Interviewer: What is the target?

Designer: It is 50S ribosomal protein L14e from Candidatus Micrarchaeota, possibly just one domain of it. The binder is an antibody Fv. Every structure here is computed, and every effect on binding is judged from those models, not measured.

Interviewer: The target sequence is: MIVEVGRVCVKKYGRDAGSRAVITKVGNDGFVTIITSKRQKERKCNTRHLEFLNEKVDIGNKELLDKTLGISKKEHPEKEQKRKGKK

The starting heavy and light chains are: VH: QVQLVQSGAEVKKPGASVKVSCKASGYIFPYALFHWVRQAPGQGLEWMGRILLSNGKAKYAPRLQDRVTMTRDTSTSTVYMELSSLRSEDTAVYYCASIGQGDEYWGQGTTVTVSS VL: DVVMTQSPLSLPVTLGQPASISCKSSQSLVDDDGFTYLNWFQQRPGQSPRRLIYQVSDRDPGVPDRFSGSGSGTDFTLKISRVEAEDVGVYYCLQDLDDPDLFGQGTRLEIK

In silico complex, binder last:
């Protein structure tokens, strides 16, 4: 497996299991930082919890990253977030 | 390398609104989360909310959700925080920050003074 | 309600002596991959906050090794092995497991 920034994976374990994931940072401790299609917040991850795919993405390219992760786009999502606390 | 530069100090009257900007320079991860944190004189840090730069999705602190709006402009790598219906207790230094796993950047702070 | 509680709130310390600051969370900060999302911040007088430690014990670049973090689950400690004059300031713990991010109340460290 190639542990590198931009490597596309599938998360195998935990809350985001089954989600496509991209490595955003490689740590010196044998762990990586990922973002998943379910959670666009950088989280630490054990590489044993990832299935590595034969695909790489430039994480500086938003359109490719969205496409790679399968994230639905919303032009004005702040309405959804602003109303969340009322319900 | 990455710098967060905030707009200048503001003096406002009660009932007005204020909009503070935070411009990022250098490389910014498209899914970076930008936080807004304020600090009233002599008090601790209060998390106000955060916004995802790439799609503008924001979450707000429950205490402020009815008065705060966060937006962004991806073409200029700038995030904004607007606080409406200002009160004297909103007098504070307002910080923007990008806080990640292994990296961290803070703006210089913007003093907002609300006085009658 | 998730609550981050620091103690003590005021910590006078003699130069060169150790200091210890406690932070407790009302909920576990461990995620389902086993990582713990507890951070420590320092704010020197008149300055923006600066992170010292993330993931309980990982020091940010440029942070002296006299600062160390420890703890598990809900109970965390920041230690300064030998306090120096430049360490004066307010120290905050922060959880960033899920939104909203939550700071402790702060611990003011002063030289007595």

Where is the site?

Designer: It spans the target's strand residues Arg43 to Cys45, loops carrying Arg15, Gln40 and Lys41, a helix around Leu65, and the loop near Pro77. Numbering runs sequentially along each chain, with no antibody scheme.

Interviewer: The first round pairs heavy-chain K57I and A58Y in CDR-H2, where neither old residue has a steady target contact. How would they change engagement?

Designer: They are predicted to strengthen it, so this becomes the template, the design that the next substitution builds on. The pose shifts, Tyr58 rests against the target's Pro77, and Ile57 grazes its Gln40. Added nonpolar contact may help, but neither substitution can be credited alone.

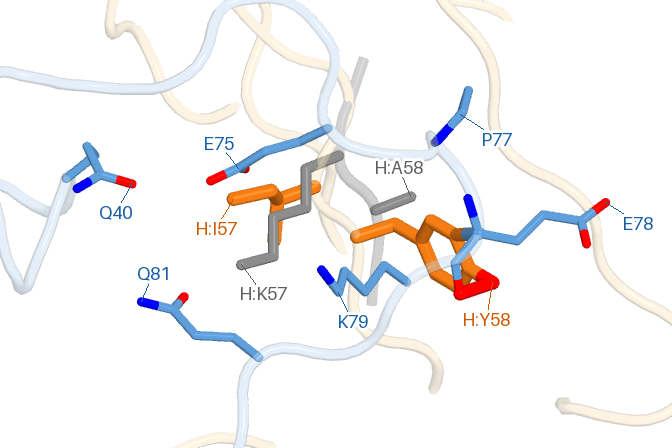
Heavy-chain K57I and A58Y near target Gln40 and Pro77, with old side chains gray, new ones orange and target residues blue. Each close-up shows one of several predicted models, with close polar atoms joined by dashes; only those that persist from model to model count as bonds in the text.

Interviewer: Heavy-chain Leu52 lies against the target's Gln40. What is your best estimate for L52K?

Designer: Stronger binding, by this estimate, and the template now includes it. In a shifted pose, Lys52 hydrogen-bonds to Gln40's side chain and backbone. Lysine plausibly suits this polar spot by keeping a hydrocarbon stem while adding a donor.

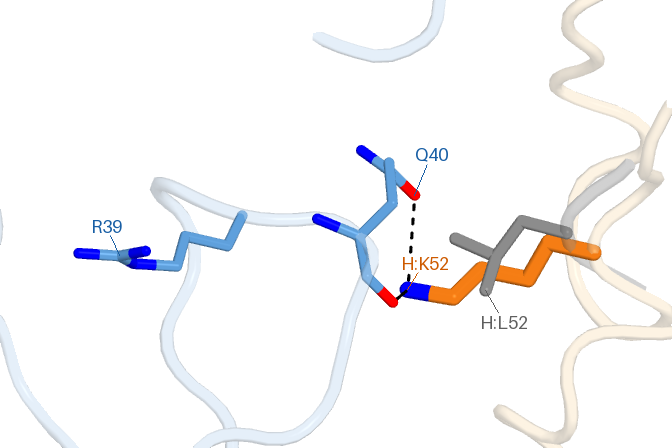
Heavy-chain L52K beside target Arg39 and Gln40.

Interviewer: Heavy-chain Tyr58 now sits against the target's Glu78 and Lys79. Suppose Y58T were introduced?

Designer: Probably little change, so the template stays. Thr58 touches the target's Gln81 instead, suggesting the ring is dispensable in this pose.

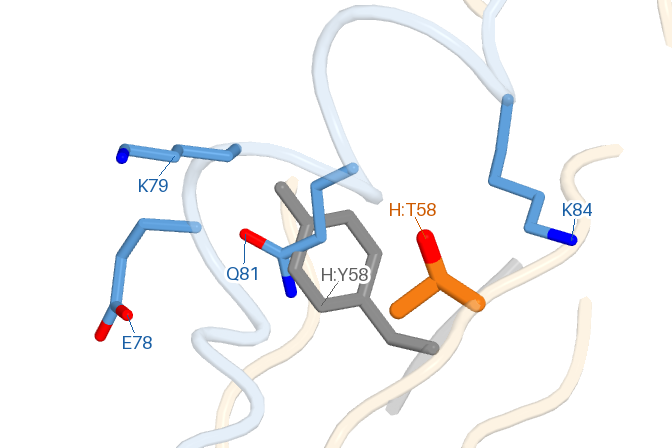
Heavy-chain Y58T near target Glu78, Lys79 and Gln81.

Interviewer: Light-chain Asp33 forms a salt bridge with the target's Lys11, and light-chain Gln55 touches its Lys44. How would D33L with Q55R affect engagement?

Designer: The prediction is a large weakening. Leu33 meets the target's Tyr13 but gives up the bridge. Arg55 puts positive charge beside Lys44, whose bridge to light-chain Asp58 disappears. Both plausibly suit this basic surface poorly, though their effects cannot be separated.

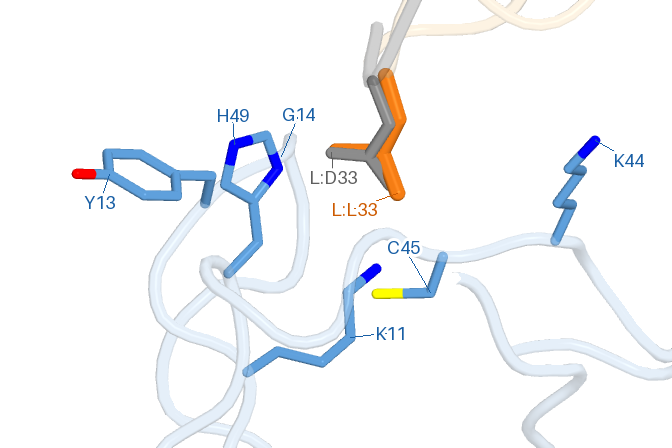
Light-chain D33L near target Lys11, Tyr13 and His49.

Interviewer: Heavy-chain Ile28 has no steady contact, while light-chain Tyr37 lies on the target's Arg43 and hydrogen-bonds to its Lys44 backbone. Your estimate for I28T with Y37S?

Designer: Weaker binding, by this estimate. The pose shifts, Thr28 still has no partner, and Ser37 hardly reaches Arg43. I suspect the lost tyrosine, but this pair cannot establish that.

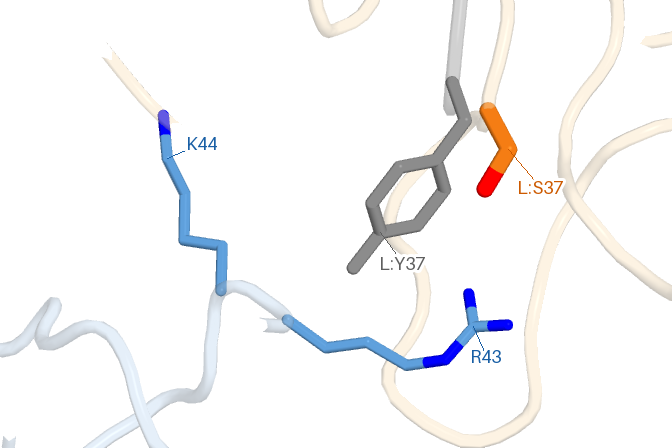
Light-chain Y37S beside target Arg43 and Lys44.

Interviewer: Heavy-chain Pro30, in CDR-H1, touches the target's Gly60 and Lys62. What would happen with P30T?

Designer: Binding would likely improve, and this becomes the template. Thr30 keeps those contacts and hydrogen-bonds to the target's Ile59 backbone, where proline has no donor to offer. The pose also shifts, bringing heavy-chain Tyr31 against the target's Thr24 and Glu42, so the bond may be only part of the reason.

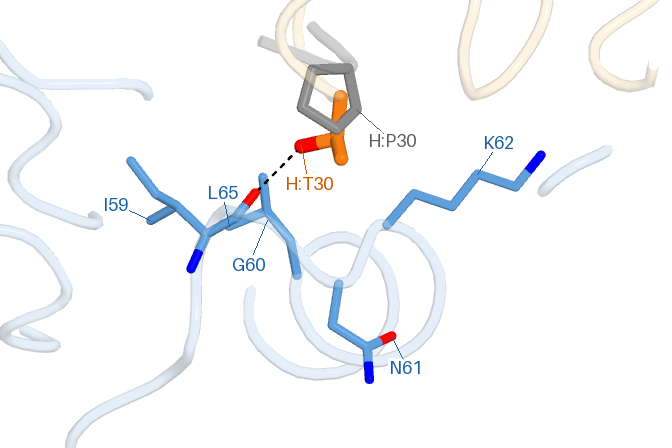
Heavy-chain P30T near target Ile59, Gly60 and Lys62.

Interviewer: Heavy-chain Tyr58 now rests on the target's His76 and Pro77, with backbone hydrogen bonds to His76 and Glu78. Light-chain Leu97 bonds through its backbone to the target's Arg43. How would Y58T with L97S change engagement?

Designer: They weaken it in the model. The pose moves, Thr58 loses steady contact, and Ser97's backbone bonds to the target's Arg15 instead. New salt bridges from light-chain Asp31 apparently do not compensate. Either substitution could be responsible.

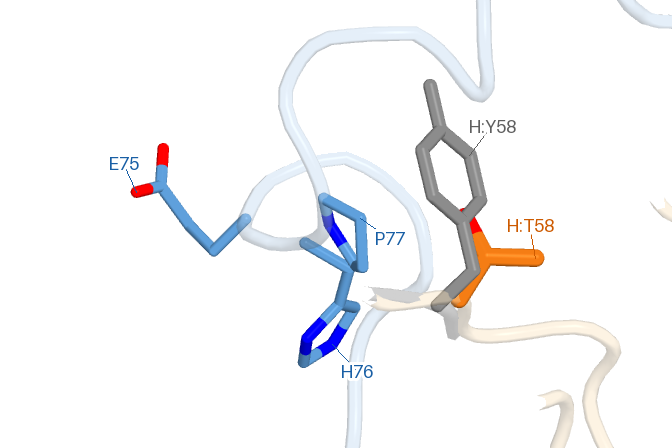
Heavy-chain Y58T near target His76 and Pro77.

Interviewer: Light-chain Asp32 touches the target's Gly14 and hydrogen-bonds to its Arg15 backbone. Does D32Q strengthen, weaken or preserve binding?

Designer: It is expected to weaken it. Gln32 only brushes those residues. A short, negative side chain probably fits this loop better than a longer, neutral one.

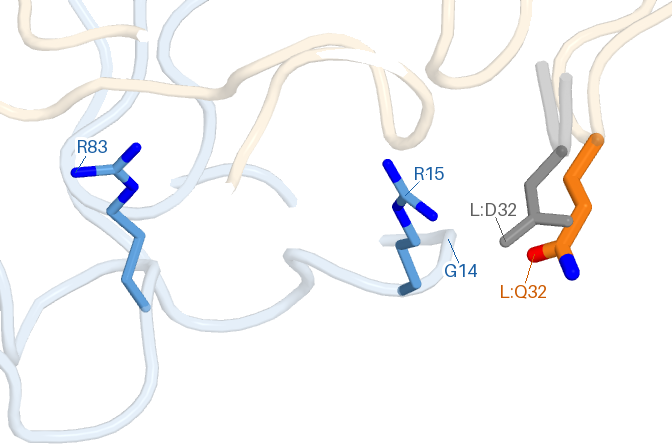
Light-chain D32Q beside target Gly14 and Arg15.

Interviewer: Heavy-chain Ile51 makes no steady target contact. Suppose it became valine, I51V?

Designer: Probably little change, and the template is kept. Val51 also stays clear of the target. Heavy-chain Asn55 loses its bond to the target's Gln40, and heavy-chain Lys52 its bond to that residue's backbone, so those bonds may not be essential.

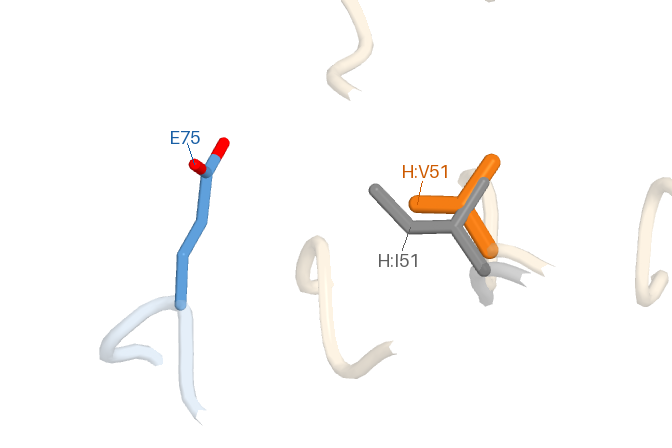
Heavy-chain I51V with target Glu75.

Interviewer: Light-chain Tyr37 still contacts the target's Arg43 and Lys44 backbone. How would Y37R alone change engagement?

Designer: It is predicted to weaken it. Arg37 bonds to the target's Glu42 backbone but gives up both tyrosine contacts. Together with the serine variant, this suggests that the ring's reach and flat face suit this strand.

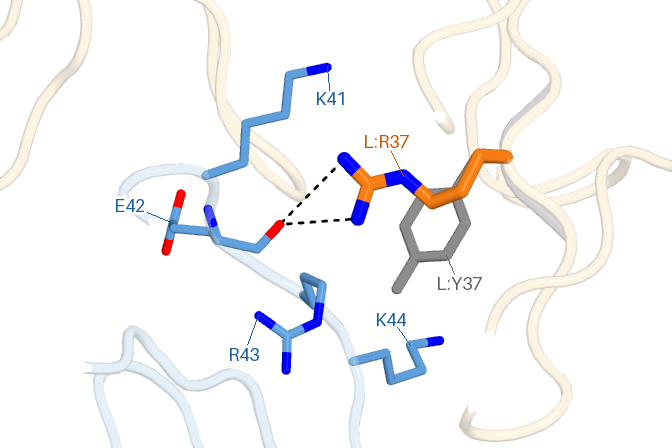
Light-chain Y37R beside target Glu42, Arg43 and Lys44.

Interviewer: Light-chain Asp99, in CDR-L3, forms a salt bridge with the target's Lys41 but also sits near its like-charged Glu78. Your estimate for D99L?

Designer: Much weaker binding, by this estimate. The model finds no reliable placement, so I cannot describe new contacts. Presumably pairing with Lys41 matters more than relieving repulsion from Glu78.

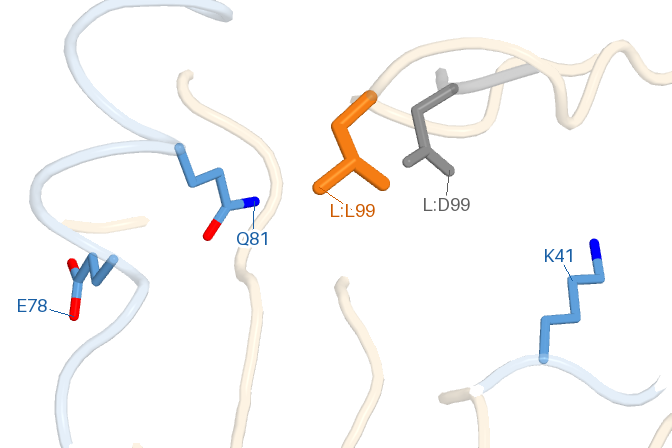
Light-chain D99L with target Lys41 and Glu78.

Interviewer: Heavy-chain Ile57 touches the target's Gln40, His76 and Glu78. What if I57Y were introduced?

Designer: Binding would probably weaken. Tyr57 contacts the target's Gln40 and Pro77 and bonds to its Ser72 backbone, but leaves His76 and Glu78. The ring may fit less well, though the contacts alone do not explain the decline.

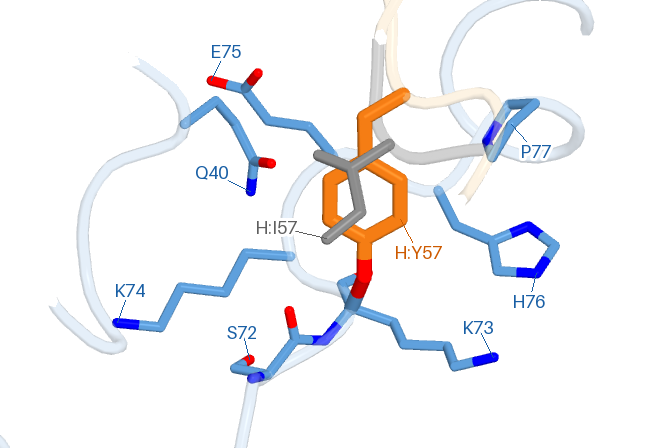
Heavy-chain I57Y near target Gln40, Ser72 and Pro77.

Interviewer: Light-chain Phe35 lies against the target's Phe31, Lys44 and Cys45. How would F35L affect engagement?

Designer: The model predicts a sharp weakening. Leu35 retains only Lys44. Being hydrophobic is apparently not enough, and the broad aromatic ring seems needed to span this patch.

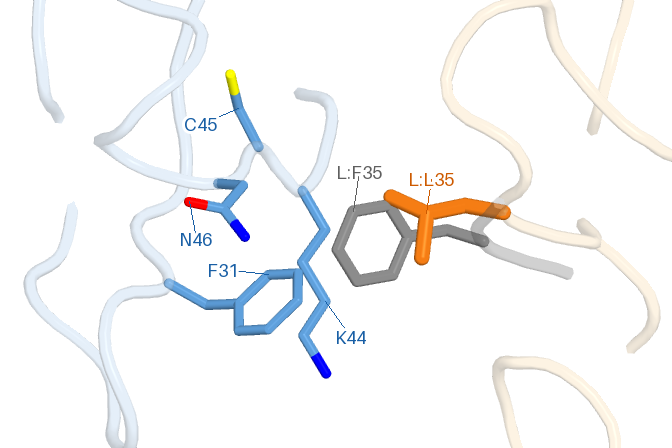
Light-chain F35L beside target Phe31, Lys44 and Cys45.

Interviewer: Heavy-chain Tyr31 covers the target's Thr24, Ile35, Glu42 and Leu65. What is your estimate for Y31R?

Designer: Binding is about preserved, by this estimate, and the template stands. Arg31 forms a salt bridge with Glu42, and heavy-chain Ser54 gains a hydrogen bond to the target's Asp66. These may offset the lost packing.

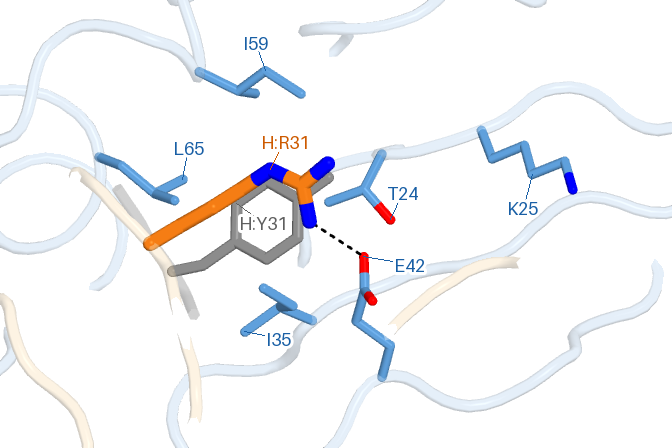
Heavy-chain Y31R near target Thr24, Ile35, Glu42 and Leu65.

Interviewer: Heavy-chain Tyr58 still holds the target's His76 to Glu78 stretch. Suppose Y58N were introduced?

Designer: Binding would likely weaken. The pose shifts and Asn58 has no steady contact. Threonine is tolerated before P30T, so the ring may matter only in the current pose, where it could support the backbone pairing.

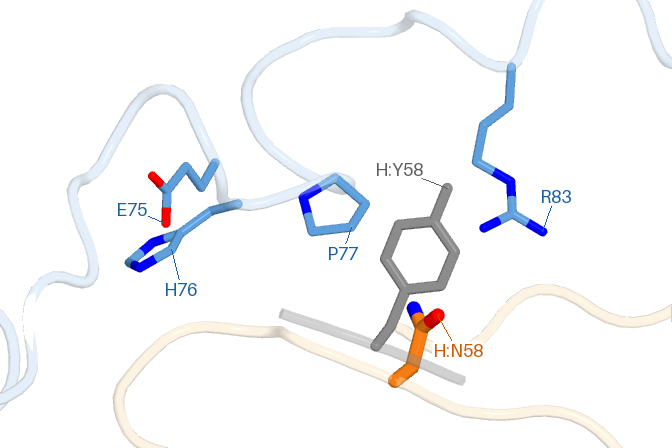
Heavy-chain Y58N near target His76 and Pro77.

Interviewer: Light-chain Leu97 contacts the target's Arg43 through its backbone. How would L97K change engagement?

Designer: It is predicted to weaken it greatly, leaving no trustworthy pose. Positive charge near Arg43 could be the trouble. Serine also loses the Arg43 bond, albeit alongside another substitution, so leucine may help shape the loop.

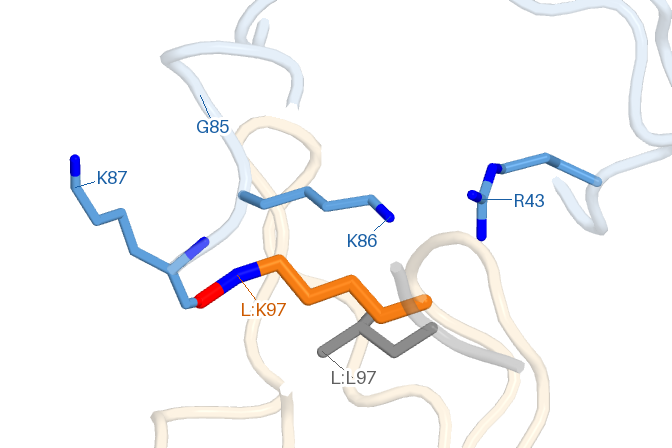
Light-chain L97K with target Arg43 and Lys86.

Interviewer: Take heavy-chain Ile57 again, against the target's Gln40, His76 and Glu78. Your estimate for I57G?

Designer: Weaker binding, by this estimate. Gly57 has no steady contact, and the pose shifts. Since tyrosine also falls short, a medium-sized, branched side chain seems the best fit among those tried.

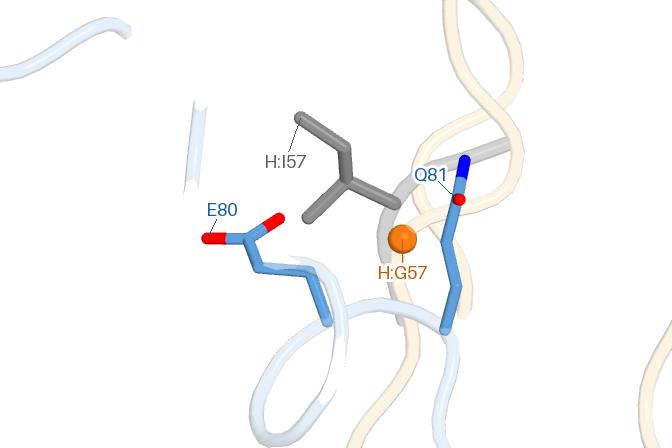
Heavy-chain I57G with target Glu80 and Gln81, the old binder laid onto the new pose.

Interviewer: Heavy-chain Arg50 touches the target's like-charged Lys41 and forms a salt bridge with its Glu78. What would happen with R50E?

Designer: Binding would probably weaken. The pose shifts, and Glu50 makes no steady contact, even with Lys41. Losing the Glu78 bridge is a plausible cause, so adding negative charge is no universal remedy here.

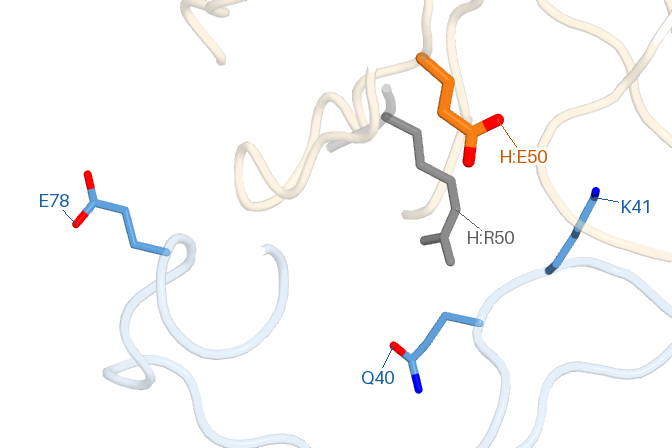
Heavy-chain R50E near target Lys41 and Glu78.

Interviewer: Which design is best overall?

Designer: The template carrying heavy-chain P30T, L52K, K57I and A58Y, with the light chain unchanged. It is predicted to bind far better than the starting design, though its modelled interface is only moderately confident.

Its sequences are: VH: QVQLVQSGAEVKKPGASVKVSCKASGYIFTYALFHWVRQAPGQGLEWMGRIKLSNGIYKYAPRLQDRVTMTRDTSTSTVYMELSSLRSEDTAVYYCASIGQGDEYWGQGTTVTVSS VL: DVVMTQSPLSLPVTLGQPASISCKSSQSLVDDDGFTYLNWFQQRPGQSPRRLIYQVSDRDPGVPDRFSGSGSGTDFTLKISRVEAEDVGVYYCLQDLDDPDLFGQGTRLEIK

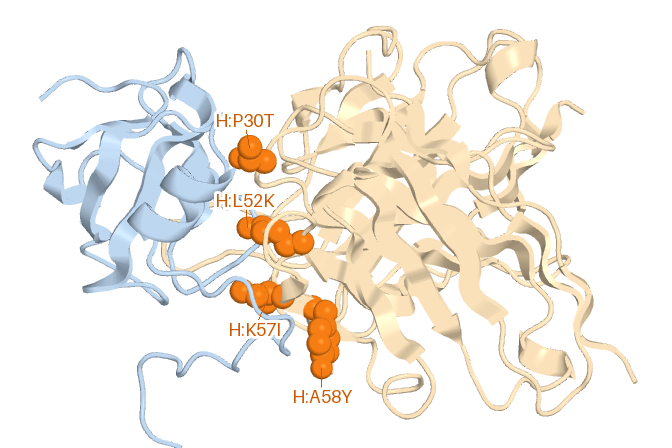
The whole final complex, with the target pale blue, the binder pale orange and side chains that differ from the start as orange spheres.

Interviewer: What does this target want from a binder?

Designer: On the light chain, the predictions favor aspartates facing the basic surface: Asp99 at the target's Lys41, Asp32 at its Arg15 loop and, less certainly, Asp33 at its Lys11. They also favor aromatic Phe35 and Tyr37 along the target's Arg43 to Cys45 strand, and keeping Leu97.

On the heavy chain, they favor hydrogen-bond donors, with Thr30 at the target's Ile59 backbone and Lys52 at its Gln40. Arg50 supplies positive charge for the target's Glu78, while branched Ile57 and aromatic Tyr58 cover its His76 to Glu78 stretch. Heavy-chain position 31 accepts tyrosine or arginine, and 51 accepts isoleucine or valine.

The predictions argue against removing those light-chain acids, shrinking the light-chain rings, adding positive charge beside the target's Arg43 and Lys44, reversing the charge of heavy-chain Arg50, or making heavy-chain position 57 much larger or smaller.